# Reading side chains: a minibinder for a head decoration protein

The target is a head decoration protein from Roseobacteraceae, or possibly one domain of it: MAYETKTEGPRSLGFALSEAEHGRSRDEVTIASGAGILRPGQVLGKITESGKYVPADPAATDGSQVAVAVLGYSVDASSDDALAVALTRAAQLKGPELIYDDGVDDAAKTQTQIDELAAVGLIVR

The starting design is a minibinder of 66 residues: QSILERVFDAFDSGEYRDSVSEEQQNRLLVALMRSESEDESRAALREFAAENRVGEEFLAFIRRLQ

Modelled complex:
Amino acid sequence: MAYETKTEGPRSLGFALSEAEHGRSRDEVTIASGAGILRPGQVLGKITESGKYVPADPAATDGSQVAVAVLGYSVDASSDDALAVALTRAAQLKGPELIYDDGVDDAAKTQTQIDELAAVGLIVR
Amino acid sequence: QSILERVFDAFDSGEYRDSVSEEQQNRLLVALMRSESEDESRAALREFAAENRVGEEFLAFIRRLQ
Repeated sequence: MAYETKTEGPRSLGFALSEAEHGRSRDEVTIASGAGILRPGQVLGKITESGKYVPADPAATDGSQVAVAVLGYSVDASSDDALAVALTRAAQLKGPELIYDDGVDDAAKTQTQIDELAAVGLIVR
Repeated sequence: QSILERVFDAFDSGEYRDSVSEEQQNRLLVALMRSESEDESRAALREFAAENRVGEEFLAFIRRLQ
């Protein structure tokens, strides 16, 4: 874990120790309308029926309760669906840089989502 | 190194943060990820430069990728 926080600014984009293979860990995803303004590091789940992504709320029942991706760049999905770049596989992530849905409100829920990310190849460090 | 990977590296470095907004970075990356060849990537860069007002340093970077 880096101690010098401001010297590592670019790496705070979800960050990704994958070397020259950025394209293999990142995908375009659709963030569902109504998700609001999301920032880099947001942990995302996928709605099974639509295939769209939202913050992974552990109380959800539509499939999006399962953490499967991490948002790479800020997007505004307040009024419309928004296309966004997300990390979806084969990457190591800085745990302190991740942003969880408000429903992830204790350590057990956080660990569950960390384990879910690991299952798709997103390893939180 | 592909054009997509070079653009990822450029944005990850933070060098162009004052020249290209985060939303513009996202738009360009989406277009590049949809491209199926280096020629399509170059076209996506040209279209991006035509449709977006970005800083001169980033325009110079785009020209180097042509």

The site spans two target strands, Arg26 to Glu28 and Leu83 to Val85, along with helical His22 and nearby loops, including Tyr73 to Asp76. The binder's second helix lies across the strands and that loop, with Asn26 hydrogen bonding to the backbone of target Leu83 and Val85. From its first helix, Phe8 and Asp12 meet target Arg26.

All structures and outcomes here are computed predictions, and none has been checked by experiment. Each step alters the best design so far, called the template, and is compared with it.

## 1. E5M

What happens when E5M puts methionine in the first helix? The design ranks lower, and the template stays. Binder Glu5 has no consistent partner on the target, and the variant cannot be placed reliably, so contacts do not explain the loss.

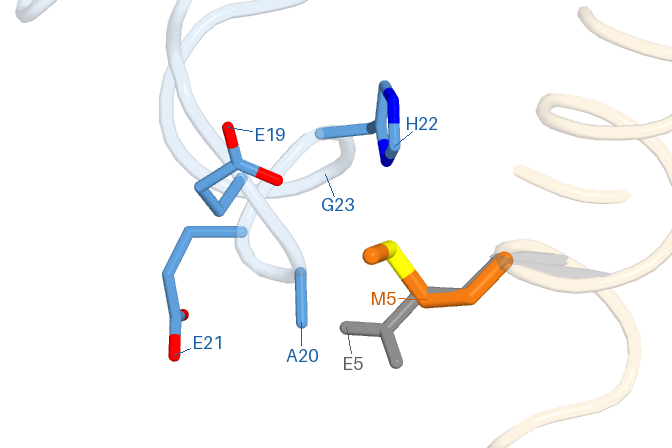
E5M overlaid on the earlier pose, with the old side chain gray, the new one orange and target Glu19 to Gly23 blue. In every panel, a dashed line is a polar contact in that particular model; a bond that most other predictions lack is treated as absent in the text.

## 2. E23M

And the same swap in the second helix, E23M? The modelled interaction gets far stronger, and this becomes the template. Binder Glu23 only grazes target Ser74, whereas Met23 rests against Ser74, Val75 and Asp76. Methionine probably helps by covering more of the loop and by removing a negative charge near target Asp76.

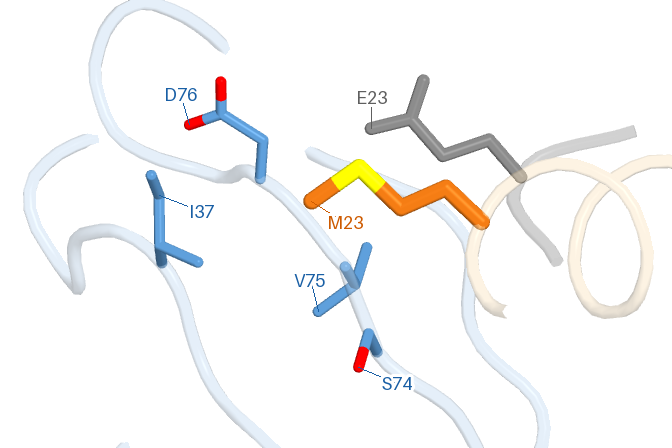
E23M beside target Ile37, Ser74, Val75 and Asp76.

## 3. M33K

How does a positive charge farther along that helix, M33K, fare? The rank is essentially unchanged, so Met33 stays. The methionine touches target Asp27 and Val85; lysine keeps Asp27, loses Val85 and hydrogen bonds to the backbone of target Arg26. Binder Phe8 and Glu22 also pick up target Tyr73 and Pro40, respectively. Gains and losses seem to cancel.

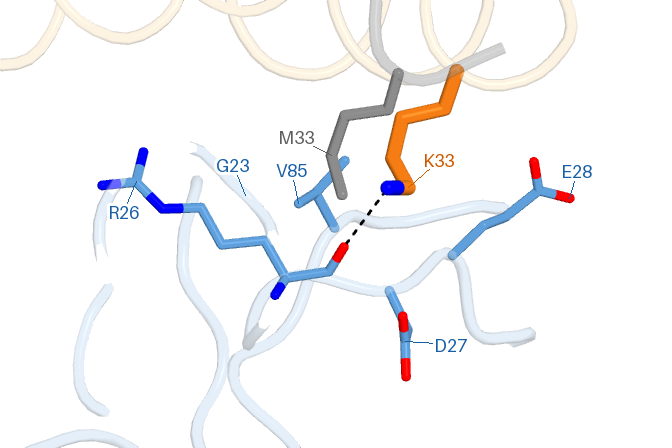
M33K with target Arg26, Asp27, Glu28 and Val85.

## 4. E5L, D9W, R34L

What if E5L, D9W and R34L make three charged positions hydrophobic? The design ranks far lower and is dropped. In the template, binder Asp9 hydrogen bonds to target His22, and binder Arg34 forms a salt bridge with target Glu28. Losing these polar pairings may matter, but the variant's placement is uncertain and no change can be blamed alone.

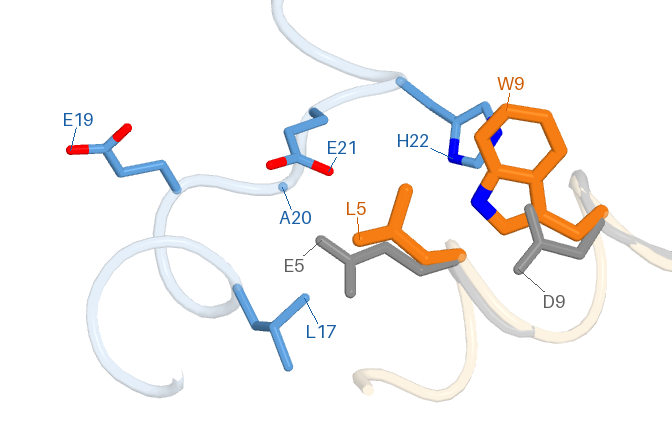
E5L and D9W overlaid on the earlier pose, near target Leu17 and Glu19 to His22.

## 5. M23V

Does a smaller hydrophobic residue, M23V, make a difference? It is predicted to weaken binding sharply, so Met23 remains. No dependable pose emerges. Valine is short and branches next to the backbone, so it plausibly cannot match methionine's reach along target Ser74 to Asp76.

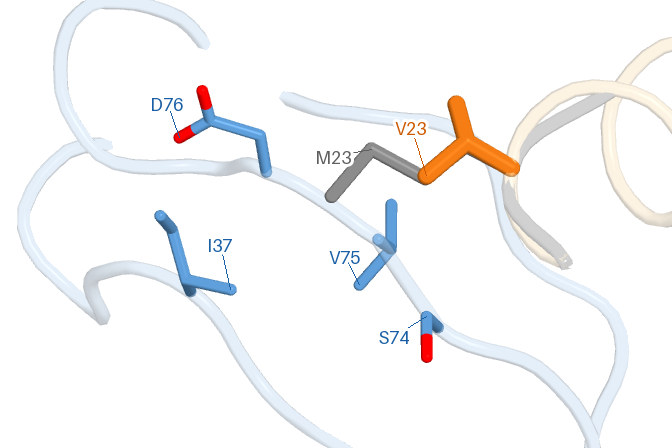
M23V overlaid on the earlier pose, beside target Ile37 and Ser74 to Asp76.

## 6. Q25N, L29Q, V30A

What comes of reworking the middle of the second helix with Q25N, L29Q and V30A? The modelled interaction gets much weaker, and the template stands. Binder Gln25 and Leu29 normally lean on target Tyr73, while Leu29 and Val30 between them cover target Leu83 to Val85. Shorter or more polar side chains probably thin this packing, though the variant has no trustworthy pose to inspect.

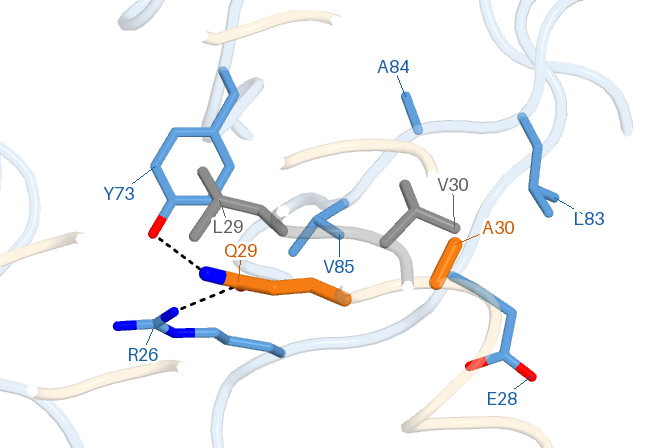
V30A and L29Q with target Glu28, Tyr73 and Leu83 to Val85.

## 7. E5S, V30I, R34E

Where do E5S, V30I and R34E leave the design? It ranks far lower, with no settled placement, and is set aside. Reversing the charge of binder Arg34 would turn its salt bridge with target Glu28 into repulsion. Isoleucine might also crowd target Leu83 and Ala84, where Val30 sits; this step cannot separate the effects.

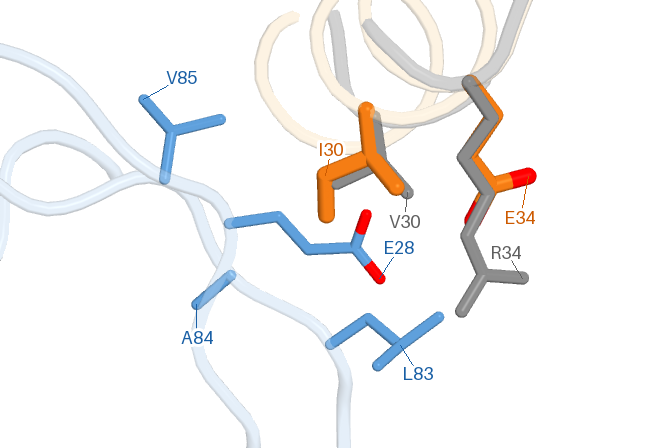
V30I and R34E overlaid on the earlier pose, facing target Glu28 and Leu83 to Val85.

## 8. Q25R

What does a longer, charged side chain do in Q25R? It is predicted to destabilize the complex greatly, so Gln25 stays. Both residues lie against target Tyr73, leaving the drop unexplained by contacts. Arginine's bulk or charge may be awkward here.

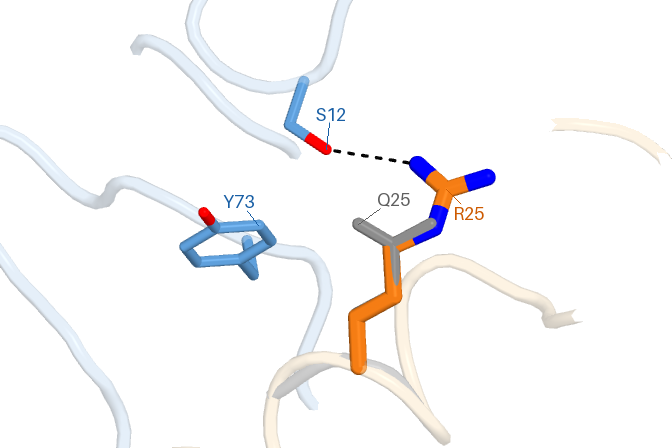
Q25R near target Ser12 and Tyr73, with the old binder overlaid on the new pose.

## 9. E5F, D12E, R34M

How do E5F, D12E and R34M act together? They are predicted to weaken binding severely, and none is kept. Methionine cannot reproduce the salt bridge from binder Arg34 to target Glu28, and lengthening binder Asp12 may disturb its bridge to target Arg26. Without a reliable pose, both explanations remain conjecture.

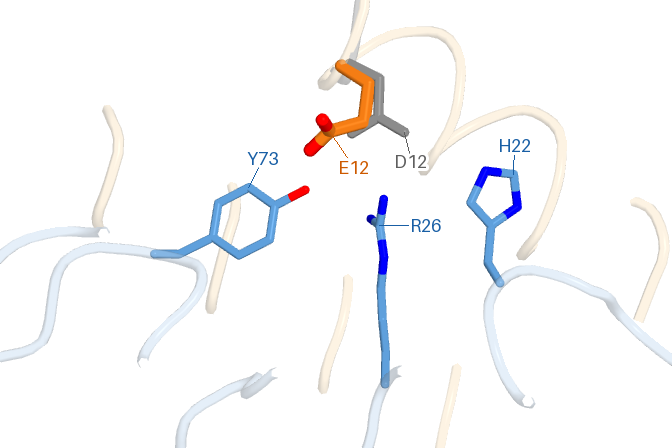
D12E overlaid on the earlier pose, with target His22, Arg26 and Tyr73.

## 10. E5A, R17E, E22A

What about E5A, R17E and E22A? The design ranks higher, and all three enter the template. Binder Ala22 sits against target Ser74 as Glu22 did. Position 5 loses a glancing touch on target Glu21 and His22, loop position 17 has no regular partner before or after, and binder Phe8 trades target His22 for Gly23. Alanine's preference for helices may contribute, but the contacts single out no cause.

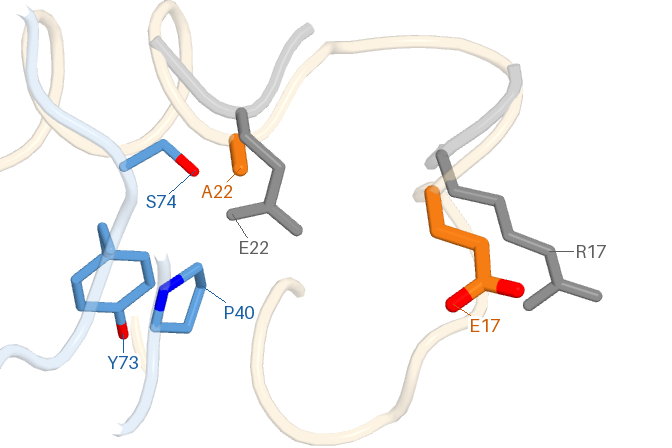
E22A and R17E with target Pro40, Tyr73 and Ser74.

## 11. M23F

How does an aromatic ring, M23F, compare with methionine? It is predicted to strengthen binding and is carried forward. Binder Met23 by now touches target Ile37 as well as Ser74 to Asp76. Phe23 exchanges Asp76 for target Arg39, and binder Ala22 gains a hydrogen bond between its backbone and that of target Ser74. The broad, rigid ring seems to span the two target loops better.

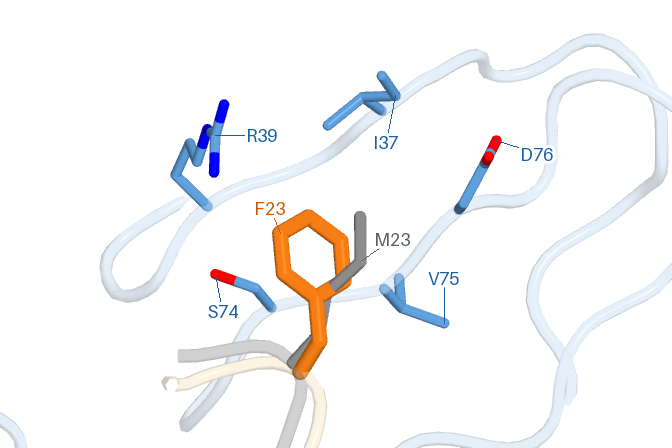
M23F among target Ile37, Arg39 and Ser74 to Asp76.

## 12. D12M

What follows when D12M removes an acid from the first helix? The modelled interaction becomes far weaker, so Asp12 is retained. The aspartate makes a salt bridge with target Arg26 and a backbone hydrogen bond with target Arg11; methionine just rests on target Leu13. Those polar bonds apparently outweigh the cost of lying near the like charge of target Glu19.

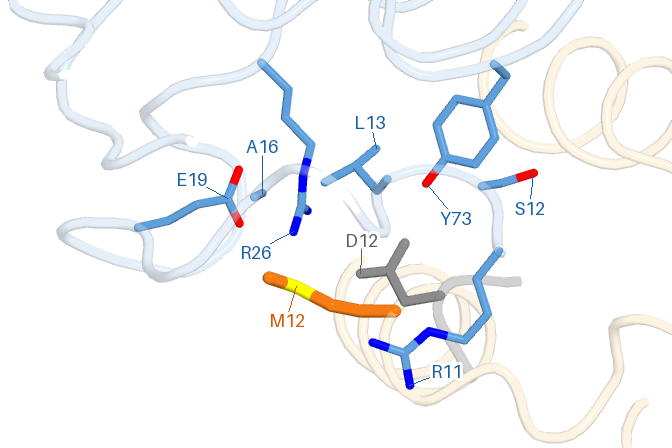
D12M with target Arg11, Leu13, Glu19 and Arg26.

## 13. D9E

Does lengthening an acid by one carbon, D9E, matter? The ranking holds about level, and the template is unchanged. Binder Glu9 still touches target His22 but lacks the hydrogen bond of Asp9, suggesting that this bond contributes little.

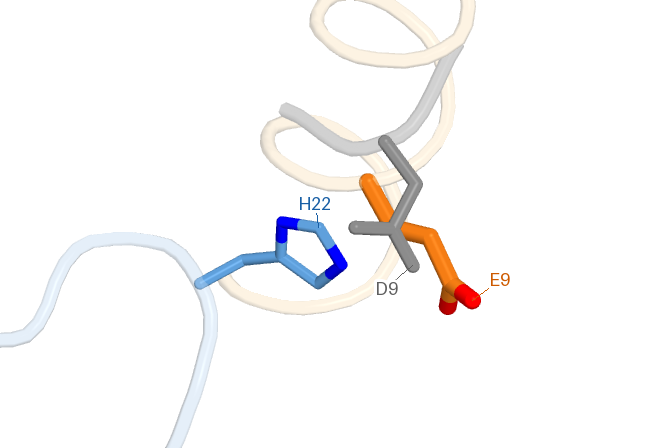
D9E beside target His22.

## 14. F11L

What is the effect of exchanging a first-helix ring for leucine, F11L? Predicted binding is much the same, and Phe11 stays. Leucine loses the ring's contact with target Tyr73, while binder Arg34 adds packing against target Glu28. The lost contact may be minor, or offset by the new one.

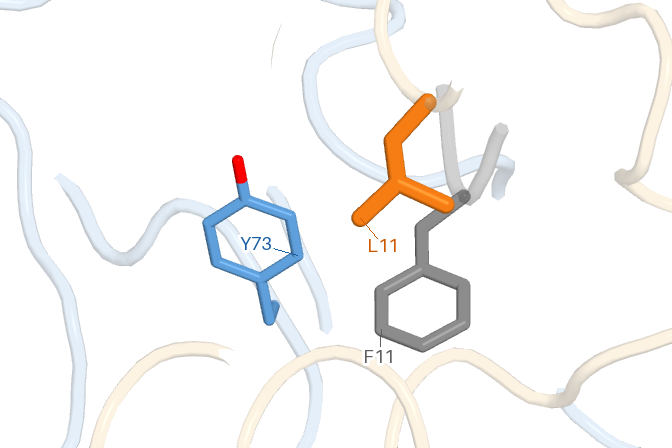
F11L beside target Tyr73.

## 15. A22E, F23L, E57D

How does the complex respond to A22E, F23L and E57D? The trio is predicted to destabilize it markedly and is discarded. Binder Leu23 keeps target Ser74 and Val75 but misses Ile37 and Arg39. Binder Glu22 hydrogen bonds to target Ser74, yet the bond between their backbones disappears. Position 57, in the fourth helix, makes no lasting contact either way, so the other two changes are likelier causes.

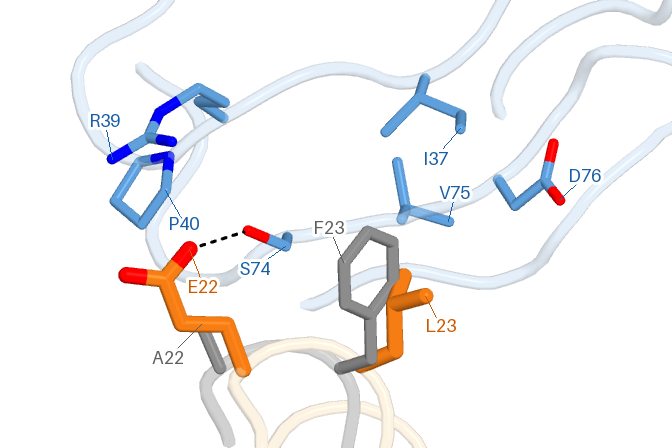
F23L and A22E with target Ile37, Arg39, Ser74 and Val75.

## 16. D9A, A22L, L29D

What do D9A, A22L and L29D bring? The design ranks far lower, leaving the template in place. Binder Ala9 lets go of target His22, Leu22 moves from target Ser74 to Pro40, and Asp29 replaces packing on target Tyr73 with a hydrogen bond. The binder shifts, and its Phe23 loses target Arg39. A charge in formerly hydrophobic packing is one plausible cost among several.

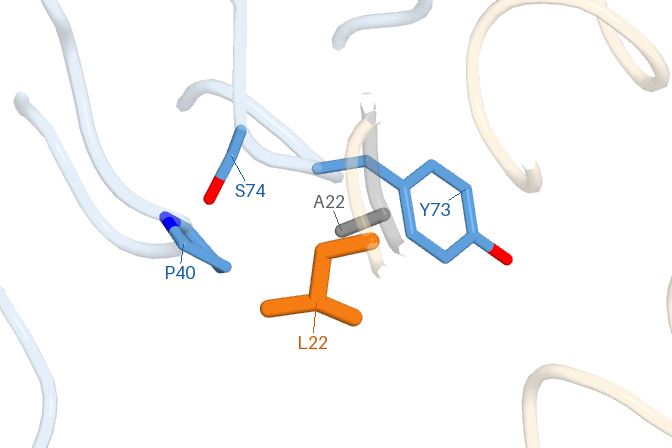
A22L near target Pro40, Tyr73 and Ser74.

## 17. S13R, A22E, F23V

Which way do S13R, A22E and F23V move the prediction? The modelled interaction weakens greatly, and none is adopted. Binder Ser13 only brushes target Arg11, whereas Phe23 spans two target loops. The variant cannot be positioned with confidence, but valine at 23 is a reasonable suspect, given its effect alone in step 5.

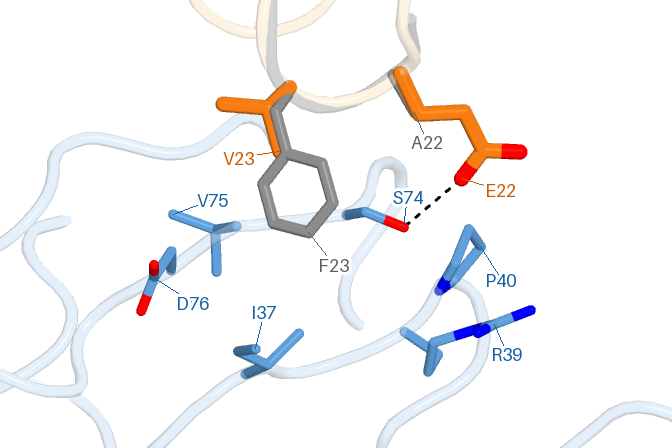
F23V and A22E with target Ile37, Arg39, Pro40 and Ser74 to Asp76.

## 18. D9S

What if D9S puts a small neutral residue in place of the acid? The design ranks about equally, so Asp9 remains. Binder Ser9 also hydrogen bonds to target His22, which suggests that a negative charge is optional here.

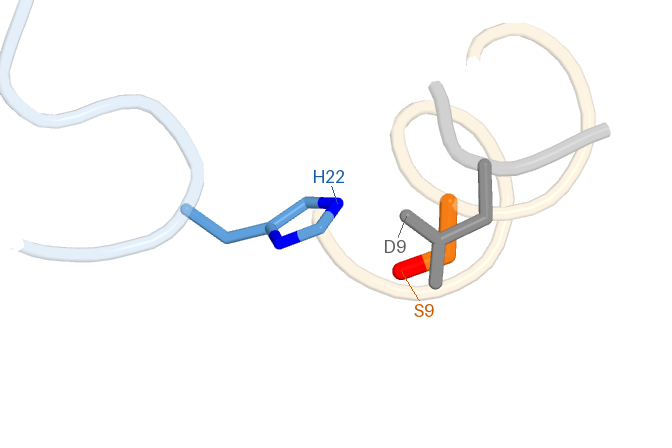
D9S beside target His22.

## 19. F8Y, D12E, N26L

What results from F8Y, D12E and N26L? Predicted binding is far weaker, no convincing pose appears, and the template is kept. Leucine's side chain cannot make the hydrogen bonds from binder Asn26 to the backbone of target Leu83 and Val85. The other two changes alter partners of target Arg26, so the loss may be shared.

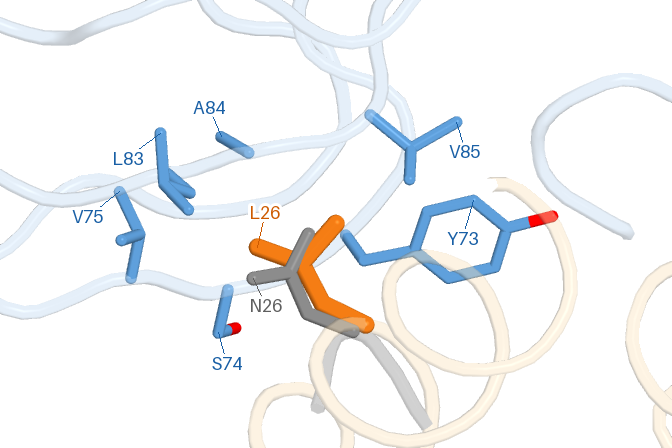
N26L overlaid on the earlier pose, with target Tyr73 and Leu83 to Val85.

## What this target wants

The best design comes from step 11. It carries E5A, R17E, E22A and E23F, ranks far higher than the start and has a confidently predicted interface.

Its sequence is: QSILARVFDAFDSGEYEDSVSAFQQNRLLVALMRSESEDESRAALREFAAENRVGEEFLAFIRRLQ

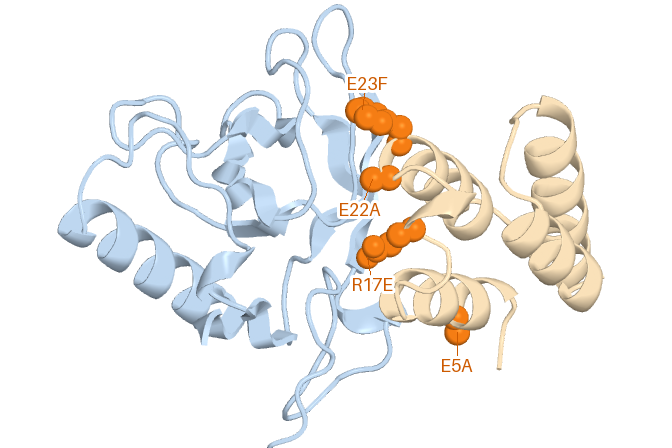
The final complex, with the target pale blue, the binder pale orange and the side chains that differ from the start as orange spheres.

The predictions favor a large hydrophobic side chain at binder position 23, with phenylalanine the best of those tried, against target Ile37, Arg39, Ser74 and Val75. Single changes also support keeping binder Asp12 opposite target Arg26, and binder Gln25 against target Tyr73.

Less directly, combined changes favor a small residue at binder position 22, Asn26 for bonding to the target's strand backbone, hydrophobic Leu29 and Val30 for packing, and Arg34 opposite target Glu28. Binder positions 9, 11 and 33 tolerate the single changes tried, without gain.

The predictions argue against glutamate or valine at binder position 23, methionine at 12 or 5, and arginine at 25. They also discourage combinations that strip away the salt bridges or make the second helix's hydrophobic face polar.